User: The target is the XRE-family HTH domain of a Flavobacteriaceae DNA-binding transcriptional regulator.

Target sequence: MTNAQNFLKINRERTGLSLQDMATIIGYDVGNLSKIESGKLDANMRIALAYHIILKIPLERLFKYHYPEITFDCMERASKLKSVLEEGYPTTTVVKRITNLDIVIERLEGLHTHYASA

Starting binder: SNMTKEERLDRQEALMEEHYQLLLKQLPLRFKAFKAQFTAEKLKAAGKDPKLAKKLEKKHARLQKQIEAVEKQMAEVAAKIDQ

Folding the sequences together gives this model.
Amino acid sequence: MTNAQNFLKINRERTGLSLQDMATIIGYDVGNLSKIESGKLDANMRIALAYHIILKIPLERLFKYHYPEITFDCMERASKLKSVLEEGYPTTTVVKRITNLDIVIERLEGLHTHYASA
Amino acid sequence: SNMTKEERLDRQEALMEEHYQLLLKQLPLRFKAFKAQFTAEKLKAAGKDPKLAKKLEKKHARLQKQIEAVEKQMAEVAAKIDQ
Repeated sequence: MTNAQNFLKINRERTGLSLQDMATIIGYDVGNLSKIESGKLDANMRIALAYHIILKIPLERLFKYHYPEITFDCMERASKLKSVLEEGYPTTTVVKRITNLDIVIERLEGLHTHYASA
Repeated sequence: SNMTKEERLDRQEALMEEHYQLLLKQLPLRFKAFKAQFTAEKLKAAGKDPKLAKKLEKKHARLQKQIEAVEKQMAEVAAKIDQ
């Protein structure tokens, strides 16, 4: 059981399209598509875009859980990377990388605040 | 069951939304817990301000308990989604 649940299946079911219908339209194995809809297998880019296009549902709605989770994970990793760089000698290249990491962290924190206030 | 297909999908989607709102409630707690732990670890590594580092570790532990309480609520909602 994970927080990476998606909204692919429920949105497909509202259209009345069967899983086999969707698999046929996309040109993808129906068994693997079942695993993707249930969250047992990650959607690759082709599958994610196909659902977005065919169902006319924004990716942010289809993968609603993924956006805040990825935002947090990326912020955490960026913070740790910045700390590692700060421990080293501050060459011009390292200083530029730290500056860009600050921009990235600020952007991700801005997104986090947006999700948390919604 | 007396529920139509549309009613079952509406119920399922409402439960998924409730589950998502709990994730959003947990998210600021996870941010605060990360910052507390991260800052405490940096202070300890630098040999600075051991009293603040200990205070931040206690804050992290308190926040972790709150995060776990929300995870329990999320699991309870998730169990209903397939019913």

All structures and outcomes here are computed predictions, untested by experiment.

What happens with binder substitutions Leu27His and Ala78Leu? Leu27 rests against target His112, while Ala78 has no steady partner.

Expert: The variant ranks about level, so the starting binder remains the working design. His27 hydrogen-bonds to target His112 and touches target Pro68 and Phe72, and Leu78 grazes target Gln5, without net benefit.

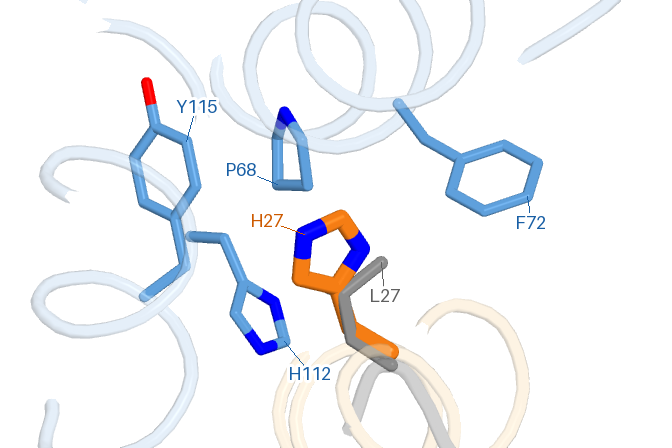
Leu27His, with the old side chain gray, the new one orange, and target Pro68, Phe72, His112 and Tyr115 blue. Each close-up shows one of several predicted models, with close polar atoms joined by dashes; the text goes by what most predictions agree on, which may be fewer bonds.

User: Binder Leu24 touches target Tyr115. What about Leu24Lys?

Expert: The ranking hardly moves, and leucine stays. Lys24 hydrogen-bonds to the backbone of target Ala118, but packing lost elsewhere may offset that.

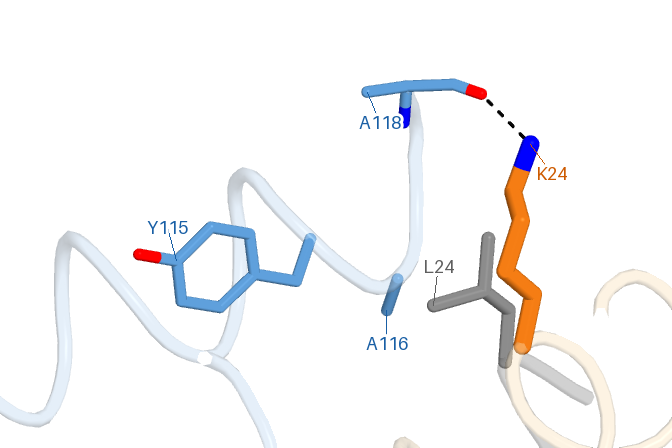
Leu24Lys beside target Tyr115, Ala116 and Ala118.

User: And Leu27Phe, replacing the leucine against target His112?

Expert: It is roughly a tie and is not kept. The ring also reaches target Pro68 and Glu69, but extra bulk here seems to add little.

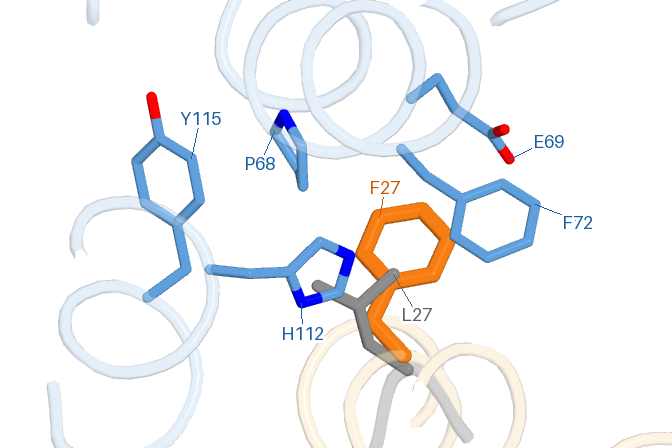
Leu27Phe among target Pro68, Glu69, Phe72 and His112.

User: How do Leu9Tyr and Lys35His fare? Leu9 lies against target Glu13 and Arg14, its backbone hydrogen-bonded to the latter; Lys35 forms a salt bridge with target Glu109.

Expert: They rank worse and are dropped. Tyr9 adds target Ile10 but loses the backbone bond, and His35 trades the salt bridge for a hydrogen bond. Either loss could be responsible.

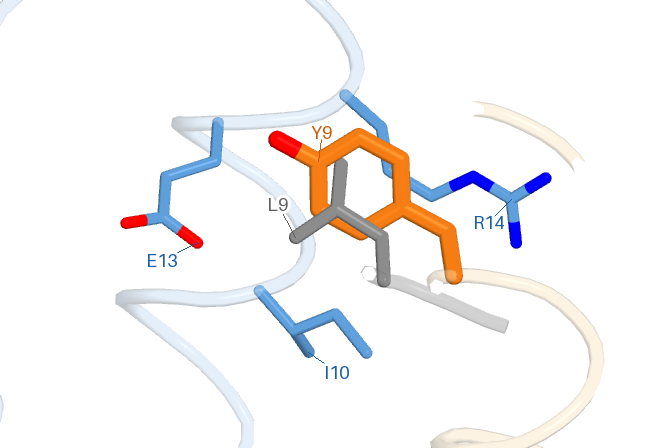
Leu9Tyr beside target Ile10, Glu13 and Arg14.

User: Binder Pro28 touches target Ala116. What does Pro28Val do?

Expert: It comes out ahead in the prediction and becomes the working design. Val28 keeps the same partner, while binder Leu24 and Leu27 gain target Pro68 and some other contacts disappear. Proline disrupts helical hydrogen bonding, so valine may let the first helix sit better.

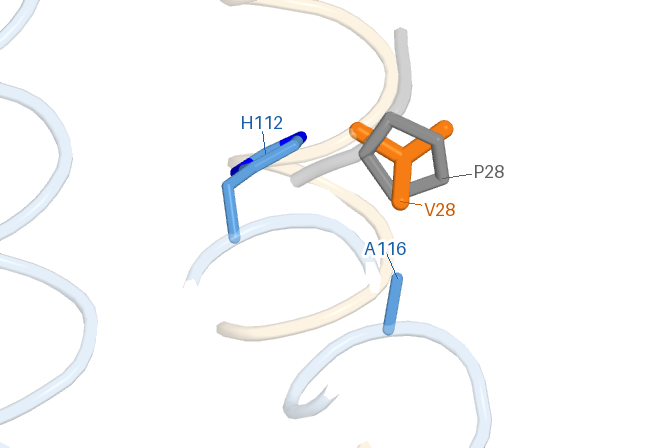
Pro28Val near target His112 and Ala116.

User: What about Tyr20Glu with Phe34His? Tyr20 contacts target Lys64 and Tyr65; Phe34 covers target Met75, Glu76, Ser79 and Lys80.

Expert: This variant ranks far worse and is discarded. Its placement on the target is too uncertain to describe contacts. More polar side chains may undermine the packing at either site.

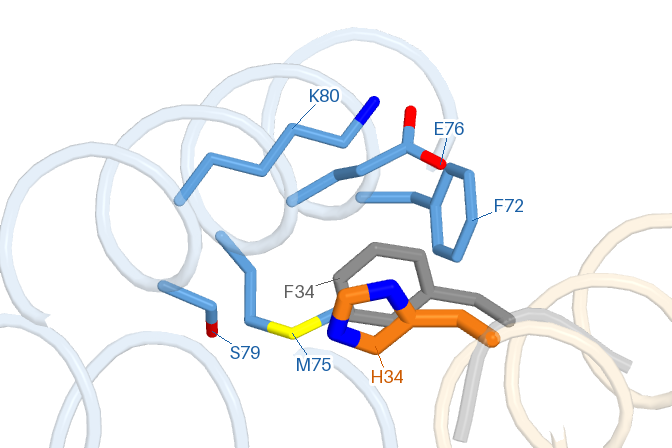
Phe34His with target Phe72, Met75, Glu76, Ser79 and Lys80.

User: And Leu9Ile alone, where leucine meets target Glu13 and Arg14?

Expert: It finishes about even, so Leu9 stays. Isoleucine gains target Ile10 and loses the backbone bond to target Arg14, changes that may cancel.

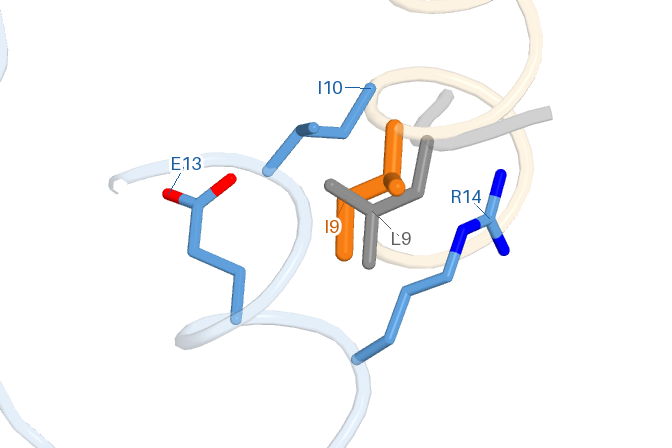
Leu9Ile beside target Ile10, Glu13 and Arg14.

User: What if that position takes Leu9Trp, alongside Phe38Ile? Phe38 lies against target Ser79 and Ser83.

Expert: The pair comes out behind and is not kept. Trp9 touches target Ile10, Glu13 and Arg14, hydrogen-bonding to the glutamate instead of the arginine. Ile38 has no steady contact, suggesting it lacks the ring's reach, though either substitution could carry the cost.

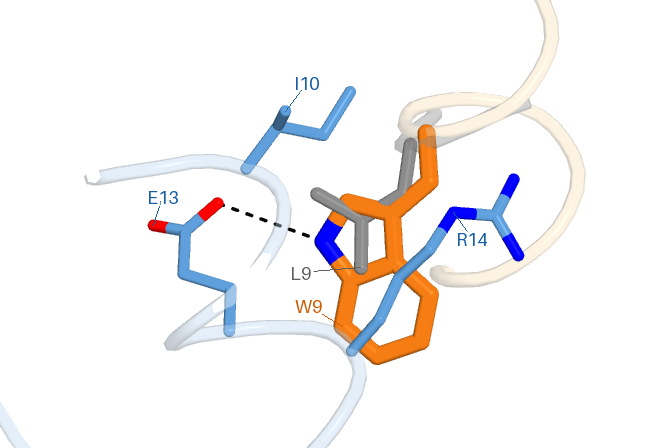
Leu9Trp beside target Ile10, Glu13 and Arg14.

User: How about His19Ile and Gln26Arg? His19 touches and hydrogen-bonds to target Tyr65; Gln26 has no regular partner.

Expert: The variant ranks better, and both enter the working design. Ile19 keeps the packing without the hydrogen bond, while Arg26 forms a salt bridge with target Glu69. The gain could reflect the nonpolar contact, the charge pair or both.

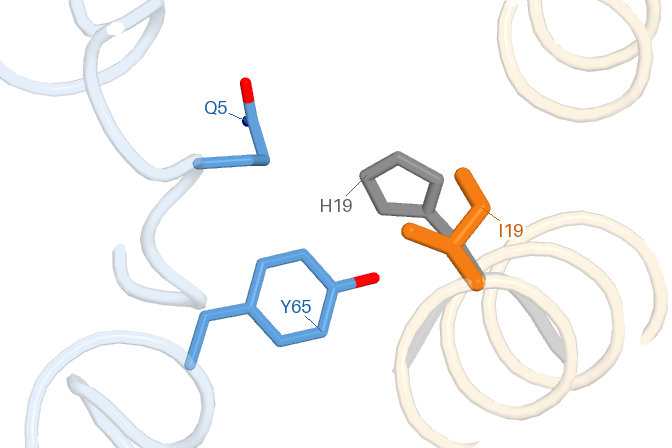
His19Ile near target Gln5 and Tyr65.

User: What do Leu27Thr and Arg30Leu do? Leu27 now touches target Pro68, Phe72 and His112; Arg30 lies against target Phe72 and pairs with target Asp73.

Expert: They fall behind the working design, which stands. Thr27 retains only target His112, Leu30 only target Phe72, and binder Arg26 loses its salt bridge. Reduced packing and lost charge pairs probably both contribute.

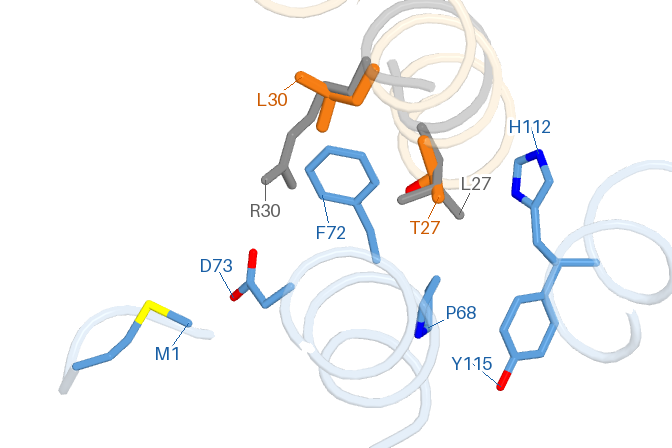
Leu27Thr and Arg30Leu among target Pro68, Phe72, Asp73 and His112.

User: And Ile19Tyr with Phe31Ile? Ile19 touches target Tyr65; Phe31 meets target Phe72, Met75 and His112.

Expert: This variant comes out far ahead and becomes the working design. Tyr19 spans target Thr2 and Tyr65, while Ile31 contacts target Met75 and Glu109. Binder Leu27 gains target Tyr115 and binder Val28 gains target His112, although the Arg26 salt bridge disappears. Tyrosine's reach may help, or the smaller isoleucine may let the helix settle; their effects cannot be separated.

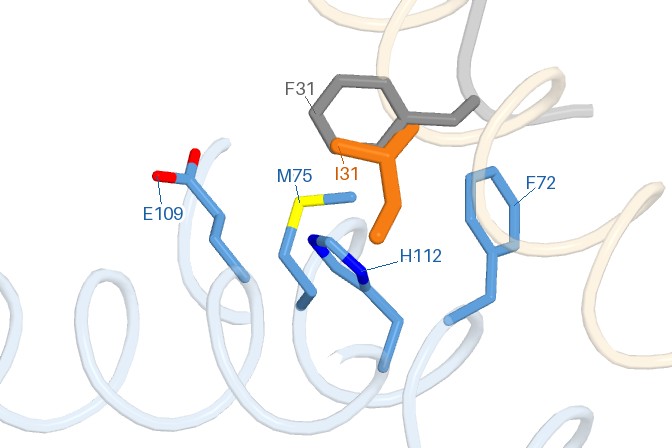
Phe31Ile among target Phe72, Met75, Glu109 and His112.

User: What about Gln12Phe and Ala78Leu? Gln12 now touches target Ile10, and Ala78, on the second helix, touches target Thr2.

Expert: They rank far worse, and neither is kept. Phe12 finds no steady partner, Leu78 only brushes target Thr2, and binder Tyr19 and Asp82 lose that threonine. Leu78 is tolerated in the earlier variant, so it may crowd contacts formed since, or Phe12 may be responsible.

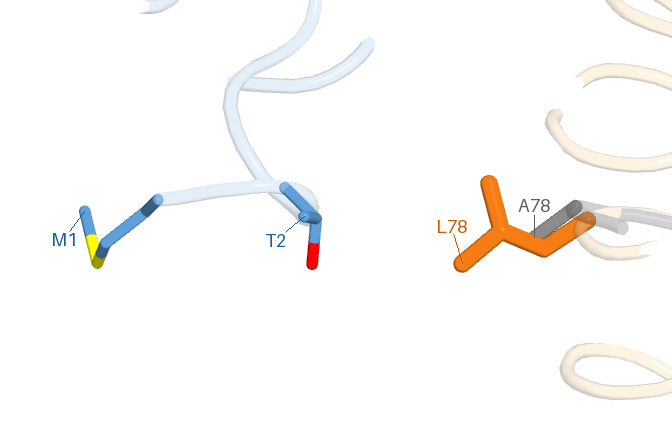
Ala78Leu near target Met1 and Thr2.

User: How do Leu9Phe and Lys42Ser compare? Leu9 still meets target Glu13 and Arg14; Lys42 pairs with target Glu86.

Expert: The prediction puts them behind, so both are dropped. Phe9 preserves leucine's contacts, including the backbone bond, whereas Ser42 has no steady contact. The lost salt bridge is the likelier cause, though it is not isolated.

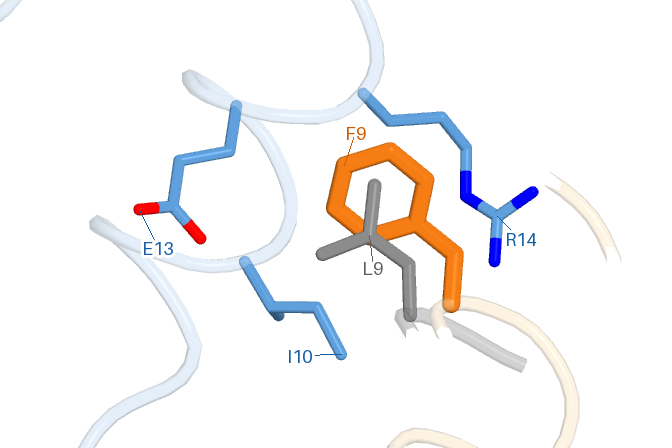
Leu9Phe beside target Ile10, Glu13 and Arg14.

User: And Tyr20His with Glu76Ala? Tyr20 touches target Lys64, Tyr65 and Pro68; binder Glu76 has no lasting target contact.

Expert: The ranking is essentially unchanged, as is the working design. His20 retains target Lys64 and Tyr65, and Ala76 gains no partner. A smaller ring appears adequate at position 20.

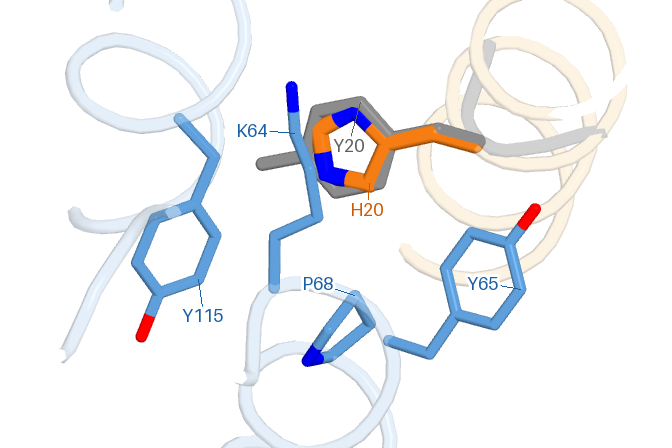
Tyr20His among target Lys64, Tyr65, Pro68 and Tyr115.

User: What about Tyr20Asp at that site, plus Arg30Trp, where arginine rests on target Phe72?

Expert: The variant lands far behind and is discarded. Asp20 touches target Lys64 and Tyr65, forming a salt bridge with the lysine, and Trp30 keeps target Phe72. Both variants with an acidic residue 20 fare badly, suggesting a ring suits it better, but each carries another substitution.

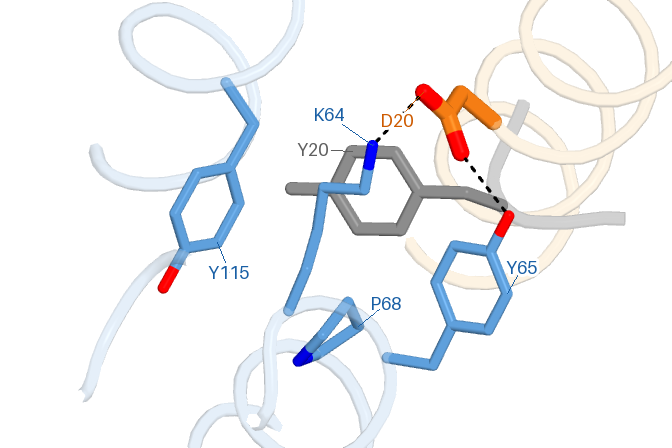
Tyr20Asp among target Lys64, Tyr65, Pro68 and Tyr115.

User: What happens with Asp10Lys and Glu17Asp? The original residues form salt bridges with target Arg14 and Lys64, respectively.

Expert: They rank far worse and are not kept. Lys10 only grazes target Arg14, and Asp17 has no steady contact. Lysine probably repels the arginine, while aspartate may be too short to reach its partner.

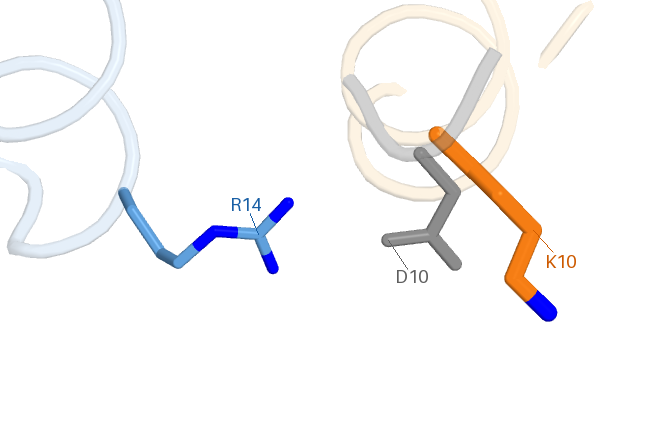
Asp10Lys beside target Arg14.

User: Which design is best overall, and what does this target want?

Expert: The working design with His19Tyr, Gln26Arg, Pro28Val and Phe31Ile ranks far better than the start and has a confidently predicted interface.

Its sequence is: SNMTKEERLDRQEALMEEYYQLLLKRLVLRIKAFKAQFTAEKLKAAGKDPKLAKKLEKKHARLQKQIEAVEKQMAEVAAKIDQ

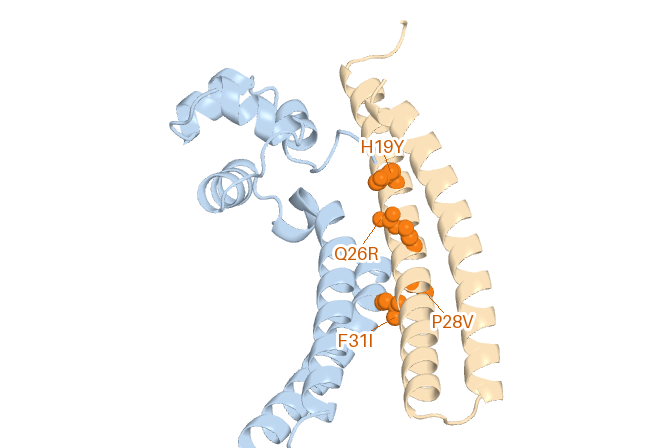
The final complex, with the target pale blue, the binder pale orange and the substituted side chains as orange spheres.

The predictions favor a long first helix carrying most of the interface, with charge pairs flanking a largely nonpolar middle. Acidic binder residues 6, 10 and 13 face target Arg14, and binder Glu17 reaches target Lys64. At the other end, binder Lys35 and Lys42 meet target Glu109 and Glu86.

For packing, they favor leucine or isoleucine at binder position 9, tyrosine at 19 and a ring at 20 around target Tyr65, at least leucine's bulk at 27, valine at 28, isoleucine at 31, and phenylalanines at 34 and 38.

They disfavor proline at 28. On the less certain evidence of paired substitutions, they also disfavor acids at 20, broken flanking salt bridges, replacing Arg30, and added bulk at 12 and 78 together.